The binder covers a surface of the large ribosomal subunit protein uL30, from Alphaproteobacteria, that combines a largely hydrophobic patch on two helices, a strand bearing charged and polar side chains, and a loop near the N-terminus.

Target sequence: MAGKKKETAGTIKVKQIGSPIRRDGIQRLYLKSLGLGKINRVRELQDTPAVRGLITRLQHMVTVVE

Starting antibody Fv: VH: QVQLVQSGAEVKKPGSSVKVSCKASGYDFLISVIHWVRQAPGQGLEWIGVIYIVLDYIAYNQKFKGRATITADKSTSTAYMELSSLRSEDTAVYYCARLPQIVVEDPKDGDVWGQGTLVTVSS VL: QIQLTQSPSSLSASVGDRVTITCSASSSVSNVYWYQQKPGKAPKAWIYKTSNLYSGVPSRFSGSGSGTDYTLTISSLQPEDFATYYCQQYSYSPLTFGGGTKVEIK

Here is the predicted structure of the unmutated complex.
Amino acid sequence: MAGKKKETAGTIKVKQIGSPIRRDGIQRLYLKSLGLGKINRVRELQDTPAVRGLITRLQHMVTVVE
Amino acid sequence: QVQLVQSGAEVKKPGSSVKVSCKASGYDFLISVIHWVRQAPGQGLEWIGVIYIVLDYIAYNQKFKGRATITADKSTSTAYMELSSLRSEDTAVYYCARLPQIVVEDPKDGDVWGQGTLVTVSS
Amino acid sequence: QIQLTQSPSSLSASVGDRVTITCSASSSVSNVYWYQQKPGKAPKAWIYKTSNLYSGVPSRFSGSGSGTDYTLTISSLQPEDFATYYCQQYSYSPLTFGGGTKVEIK
Repeated sequence: MAGKKKETAGTIKVKQIGSPIRRDGIQRLYLKSLGLGKINRVRELQDTPAVRGLITRLQHMVTVVE
Repeated sequence: QVQLVQSGAEVKKPGSSVKVSCKASGYDFLISVIHWVRQAPGQGLEWIGVIYIVLDYIAYNQKFKGRATITADKSTSTAYMELSSLRSEDTAVYYCARLPQIVVEDPKDGDVWGQGTLVTVSS
Repeated sequence: QIQLTQSPSSLSASVGDRVTITCSASSSVSNVYWYQQKPGKAPKAWIYKTSNLYSGVPSRFSGSGSGTDYTLTISSLQPEDFATYYCQQYSYSPLTFGGGTKVEIK
């Protein structure tokens, strides 16, 4: 990769890597609010504090990807 | 199917407040991200703020912080925007909207806008 | 705060014409989003992430650009395309819109 990578403000890619097994409604709602719900699904989302907060709350089921 | 229905037009005096409602139907309100945008007559669009319902996360355009209050009532699937200390410059159509998130693989995430609420501020 | 300057502010064109609208940002942004608004109606999402058409948007519309300079192009103007078009950025808070470009029939 030649040259300095321009910081890409505004988007973040998130992949669902876990299942909400025996999970009640709140974690499924968090996944749905990110457009997830199926393992291996990837969504490119606005990079906002709210989205980052959801990712943190779901850290066992989602991961940030390139 | 997916709808945002707003409260009716209001006429207000300077110095008063207005509270506009935005009732969601046809989808799960708790996963909603509701933006508020206004448009003065003959003018462009101006963002007021956003609420992420499931998180109770609220962010405001700094221009309106201190005057605008965004809230939601989960039991009635209704978001609210209240603007205080009204001035004639606040005369506008106020919209609630679910604006698009970037979803590279799914174009179904288009916007949904309320019909707009005209707020007229005059003495 | 990012200012988006649209040009022209209005234009008059005939059915069949090629129309180009520009959106210039005061600082580099990641993407621009486009909305179509007809009189008396709420805006509609038209183009997301600079160049992607929302469902139901005719293929005569296209978007391009990067950094500070973005365009919306209508390859062959149709009667239903007469509206005001707004660009918008999500890269920085607050979210901001361009001033709009009104496209009118000649």

All structures and binding effects described here are computed, with nothing measured. Residues are numbered sequentially along each chain, without an antibody numbering scheme.

At the start, heavy Ile31 in CDR-H1 and heavy Tyr52, Val54, Leu55 and Tyr57 in CDR-H2 lie against the helices. CDR-H3 meets the strand, where heavy Val103 pairs its backbone with that of target Glu44. Light Lys49 forms a salt bridge to the same glutamate, light Tyr33 and Tyr90 meet target Gln46, and light Ser30 and Tyr92 reach target Ala9 in the loop. This design is the first running best.

In round 1, with light Y90F present, predicted binding to the target appears unaffected. This CDR-L3 residue rests against target Gln46 as either tyrosine or phenylalanine, which suggests that the hydroxyl adds little here. The running best keeps its tyrosine.

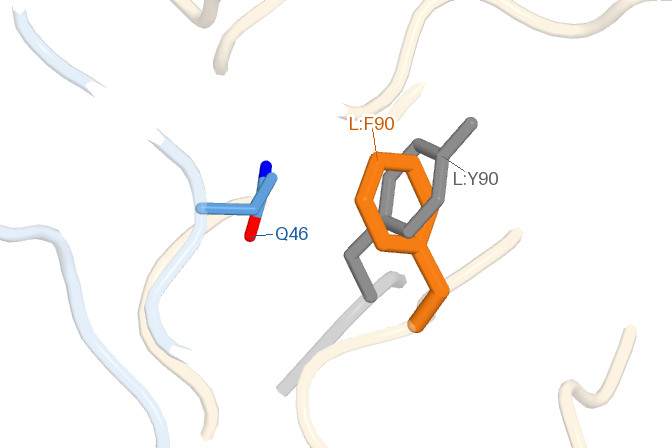
Light Y90F beside target Gln46, with the old side chain in gray, the new one in orange and the target in blue. In every panel, a dashed line is a polar contact in that particular model; the text follows the consensus of the predictions, so the two can differ.

In round 2, the heavy D106L variant's modelled engagement with the target likely remains steady. Neither aspartate nor leucine holds a lasting target contact from this CDR-H3 position. Heavy Val103 picks up a contact with target Leu34, to no evident benefit, and the mutation is set aside.

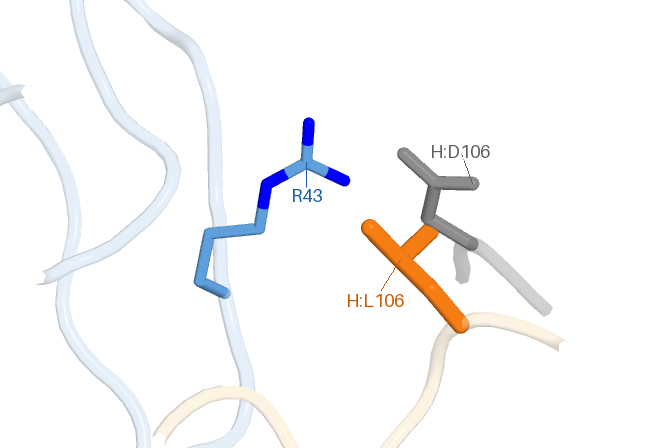
Heavy D106L, shown with target Arg43.

Round 3's heavy Y52F + light S28Y is worth a look, because it is predicted to impair binding. Heavy Tyr52 normally hydrogen-bonds to target Thr48 and leans on target Ala50, while light Ser28 in CDR-L1 only grazes target Lys6. The variant cannot be placed reliably on the target. Losing the tyrosine hydroxyl is a plausible cause, but this round cannot separate the mutations, and neither is kept.

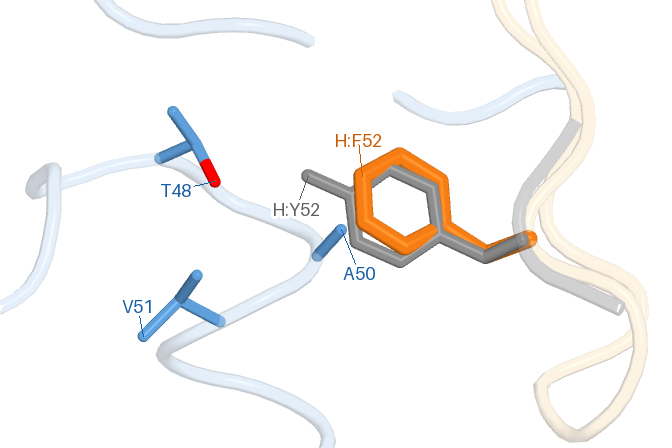
Heavy Y52F with target Thr48, Ala50 and Val51.

Round 4, heavy V54F + light S30F vs. the running best: predicted weaker. Heavy Val54 fits against target Leu29 and Tyr30, and light Ser30 hydrogen-bonds to the backbone of target Ala9. With two phenylalanines, no trustworthy binding arrangement emerges. Either ring may be too bulky for its site, and both mutations are dropped.

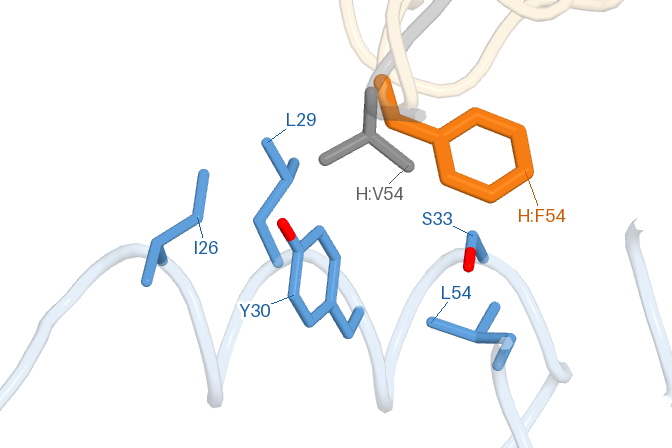
Heavy V54F with target Ile26, Leu29, Tyr30, Ser33 and Leu54.

In round 5, in the presence of heavy V104D, computed binding appears greatly enhanced. The valine in CDR-H3 simply lies against target Glu44, whereas aspartate forms a salt bridge with the neighbouring target Arg43. Matching a charge on this polar strand probably explains the gain. Heavy Gln101 also gains packing against target Val51, as does light Lys49 against target Glu44. This variant becomes the running best.

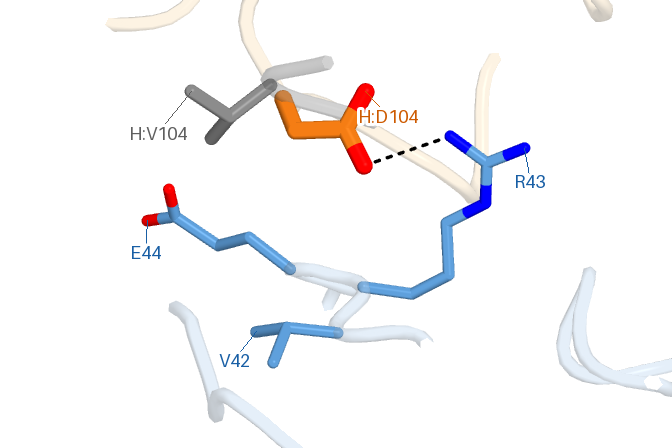
Heavy V104D with target Val42, Arg43 and Glu44.

In round 6, the heavy P100T + light Y92R variant's predicted engagement likely fades. Heavy position 100 in CDR-H3 only brushes target Gln46 as either residue. Light Arg92 trades the tyrosine's packing against target Glu7 for a hydrogen bond to its backbone. Elsewhere, heavy Asp104 loses its salt bridge and light Lys49 its packing against target Glu44. Removing proline may loosen CDR-H3, though either mutation could be responsible. Neither carries forward.

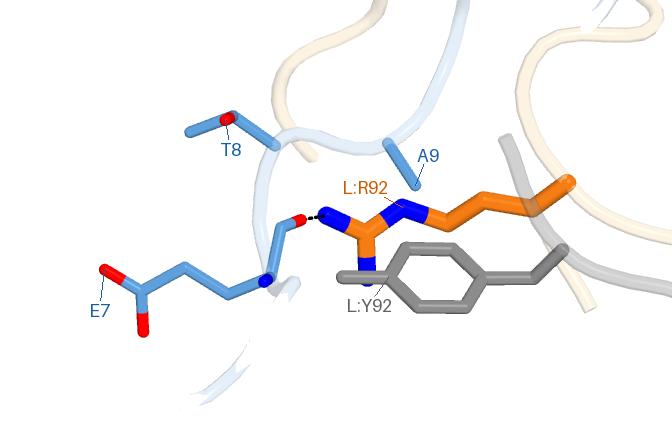
Light Y92R with target Glu7, Thr8 and Ala9.

Round 7's heavy L55I + light S28H is worth a look, because it is predicted to improve binding. Isoleucine keeps the leucine's contacts with target Ala50, Leu54 and Arg57 and adds target Tyr30, while heavy Val54 now reaches target Leu54. Light position 28 has no persistent contact before or after. A closer hydrophobic fit on the helices is a reasonable reading, but neither mutation is tested alone. Both enter the running best.

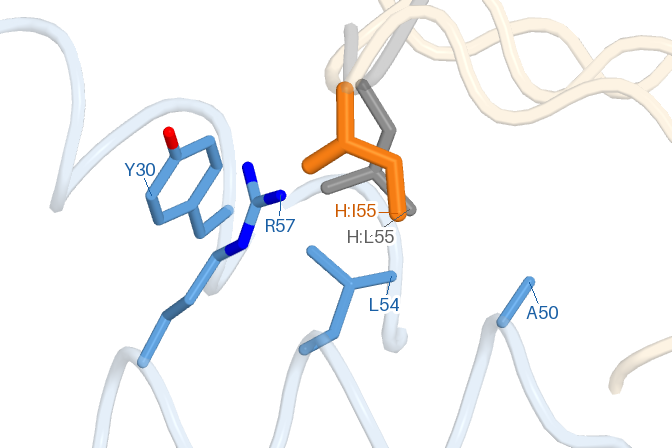
Heavy L55I with target Tyr30, Ala50, Leu54 and Arg57.

Round 8, heavy Y52F vs. the running best: far weaker in the prediction. Phenylalanine retains the ring that covers target Ala50 but lacks the hydroxyl for bonding to target Thr48, and the complex can no longer be modelled with confidence. That hydrogen bond seems to anchor CDR-H2, and its loss could also account for round 3. The tyrosine stays.

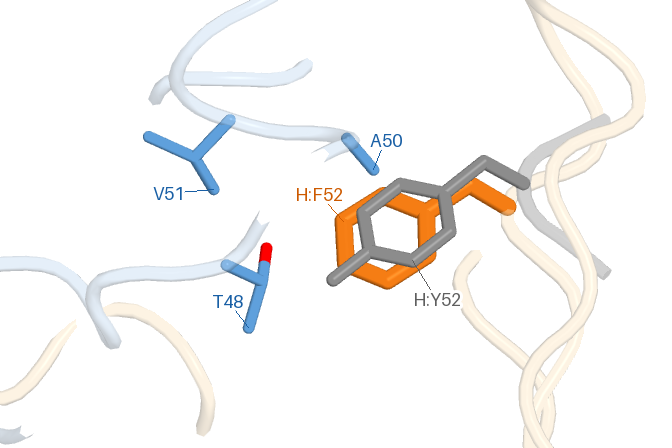
Heavy Y52F, shown with target Thr48, Ala50 and Val51.

In round 9, with the reversion heavy D104V, predicted binding appears sharply diminished. In the running best, the aspartate lies against target Arg43 and Glu44, salt-bridging the first and hydrogen-bonding to the backbone of the second. Valine sustains no contact, and the binder shifts. Heavy Gln101 loses its backbone pairing with target Gln46, and packing is lost between heavy Val103 and target Thr11 and between light Lys49 and target Glu44. The aspartate, which seems to hold the loop in register, is retained.

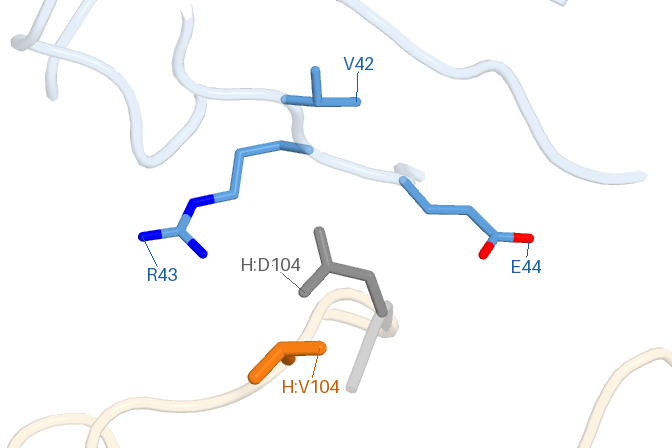
Heavy D104V with target Val42, Arg43 and Glu44.

In round 10, the heavy Y52D variant's computed engagement likely fades a great deal. The binder adopts a different orientation, in which aspartate contacts and hydrogen-bonds to target Tyr30 and forms a salt bridge with target Arg57. These attractive-looking contacts evidently fail to replace the arrangement built around the tyrosine at target Thr48 and Ala50. The running best is unchanged.

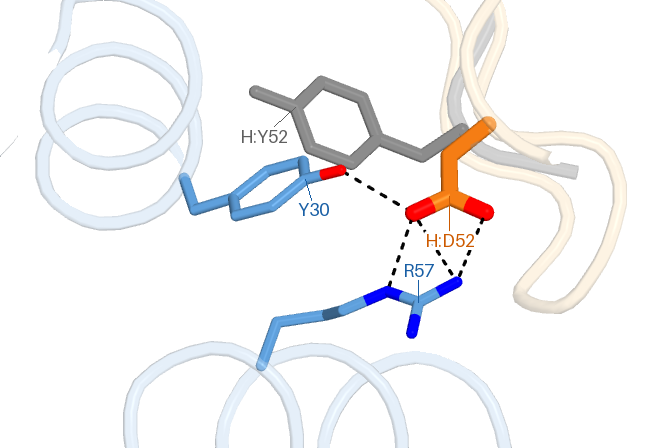
Heavy Y52D with target Tyr30 and Arg57, the old binder laid onto the new pose.

Round 11's light S30G is worth a look, because it is expected to improve binding. Serine in CDR-L1 rests on target Ala9 and hydrogen-bonds to the backbone of target Ala9 and Gly10. Glycine merely skims target Thr8 and Ala9, but its neighbour, light Asn31, now bonds to that alanine's backbone. Glycine's small size and flexibility may let the loops settle together.

The contacts explain this only partly, since other changes look unfavourable. Heavy Gln101 loses a hydrogen bond to the backbone of target Ser33, heavy Gln101 and Val103 leave target Leu45, and heavy Lys108 approaches the like-charged target Arg43. The mutation joins the running best.

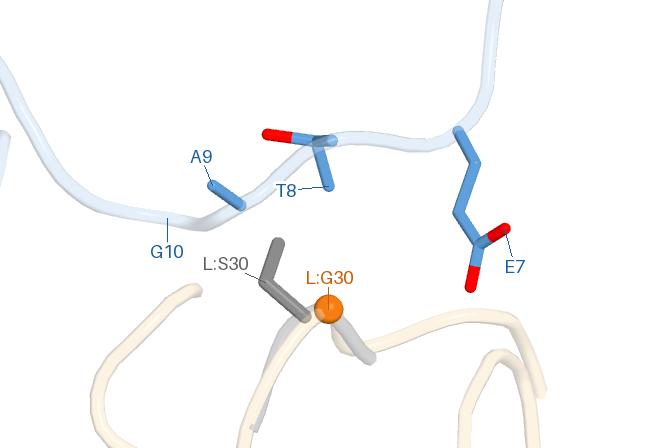
Light S30G with target Glu7, Thr8, Ala9 and Gly10.

Round 12, heavy Y27E vs. the running best: predicted to be about equivalent. Neither residue makes a stable target contact from this CDR-H1 position, which probably explains why exchanging a ring for a negative charge matters so little. The mutation is not adopted.

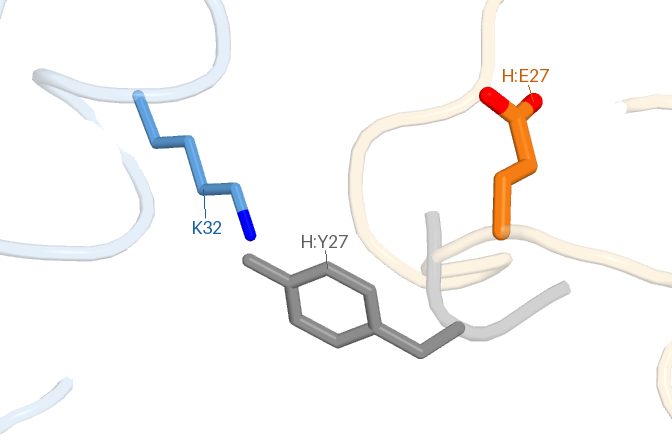
Heavy Y27E, shown with target Lys32.

In round 13, in the presence of heavy D104V + light Y90F, modelled binding appears greatly diminished. The binder shifts, and valine lies along target Glu44, Leu45 and Gln46 with no salt bridge to target Arg43. It takes over the backbone pairing with target Glu44 from heavy Val103. Heavy Pro100 loses its backbone hydrogen bond to target Gln46, and heavy Ile102 moves from target Leu45 to Val51. Light Phe90 still meets target Gln46 but gives up the tyrosine's contact with target Thr48. Rounds 1 and 9 point to D104V as the main cause. Neither mutation is kept.

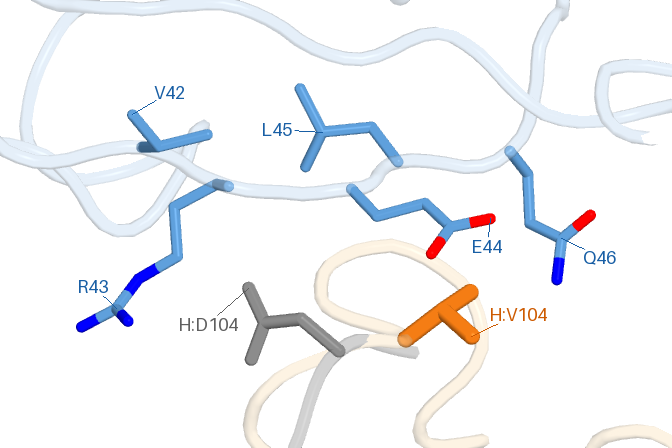
Heavy D104V with target Val42, Arg43, Glu44, Leu45 and Gln46.

In round 14, the light G30K variant's predicted engagement likely fades steeply. Like glycine, lysine makes only glancing contact, now with target Ala9 and Gly10. Light Asn31 loses its bond to the backbone of target Ala9, while heavy Gln101 regains target Ser33 and heavy Val103 regains target Leu45. A long side chain appears to undo the arrangement glycine allows, although the contacts hardly explain so large a loss. Glycine stays.

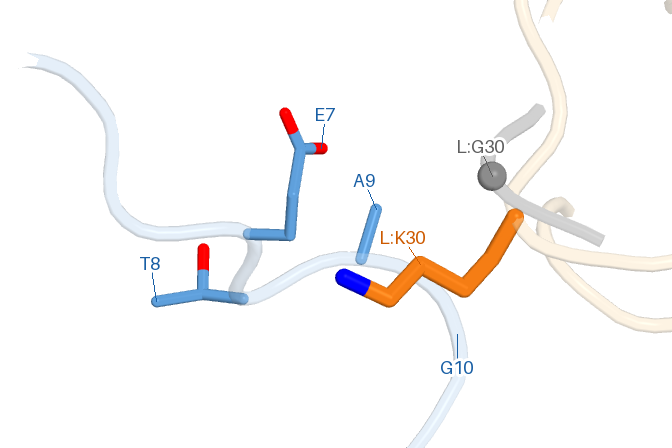
Light G30K with target Glu7, Thr8, Ala9 and Gly10.

Round 15's heavy D106Q + light Y33N is worth a look, because it is expected to impair binding. The shorter asparagine in CDR-L1 loses the tyrosine's hydrogen bond to target Gln46, and heavy Gln106 loses the aspartate's faint contact with target Arg43. That arginine switches its salt bridge from heavy Asp104 to heavy Glu105 and is no longer close to heavy Lys108, while heavy Asp104 sits near the like-charged target Glu44. The missing bond and the rearranged charges may both contribute, and the pair is discarded.

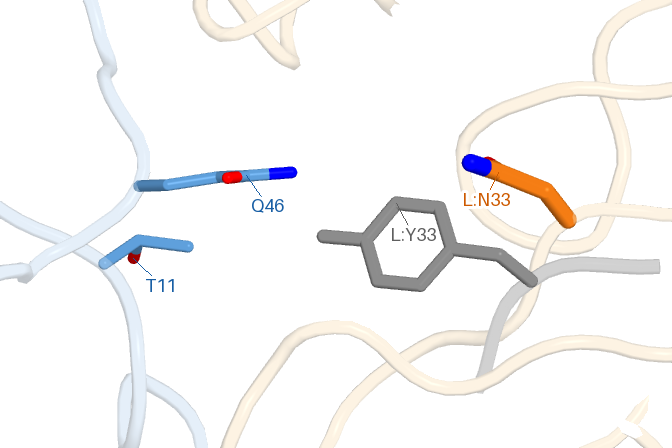
Light Y33N with target Thr11 and Gln46.

The best design overall comes from round 11 and carries heavy L55I + V104D and light S28H + S30G. It is predicted to bind far better than the start, with a confidently modelled interface.

Final sequence: VH: QVQLVQSGAEVKKPGSSVKVSCKASGYDFLISVIHWVRQAPGQGLEWIGVIYIVIDYIAYNQKFKGRATITADKSTSTAYMELSSLRSEDTAVYYCARLPQIVDEDPKDGDVWGQGTLVTVSS VL: QIQLTQSPSSLSASVGDRVTITCSASSHVGNVYWYQQKPGKAPKAWIYKTSNLYSGVPSRFSGSGSGTDYTLTISSLQPEDFATYYCQQYSYSPLTFGGGTKVEIK

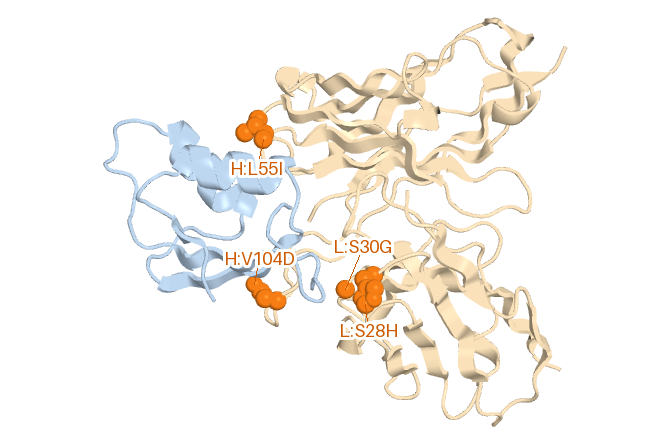
The whole final complex, with the target in pale blue, the binder in pale orange and the side chains that differ from the start as orange spheres.

Against this target, the predictions most clearly favor two polar anchors: aspartate at heavy 104, paired with target Arg43, and tyrosine at heavy 52, with its hydroxyl on target Thr48. On the helices they favor branched aliphatic side chains, heavy Val54 and Ile55, though that evidence comes from paired mutations. Beside the target's N-terminal loop they favor glycine at light 30, with light Asn31 supplying the hydrogen bond. Along the strand, the best model pairs the CDR-H3 backbone with target Glu44 and Gln46, supported by the positive charge of light Lys49 and the hydrogen bond from light Tyr33.

The predictions argue against valine at heavy 104, phenylalanine or aspartate at heavy 52, and lysine, perhaps any bulky residue, at light 30. Light Y90F, heavy Y27E and heavy D106L each make little difference alone. Above all, they disfavor mutations that gain a new contact at the cost of either anchor.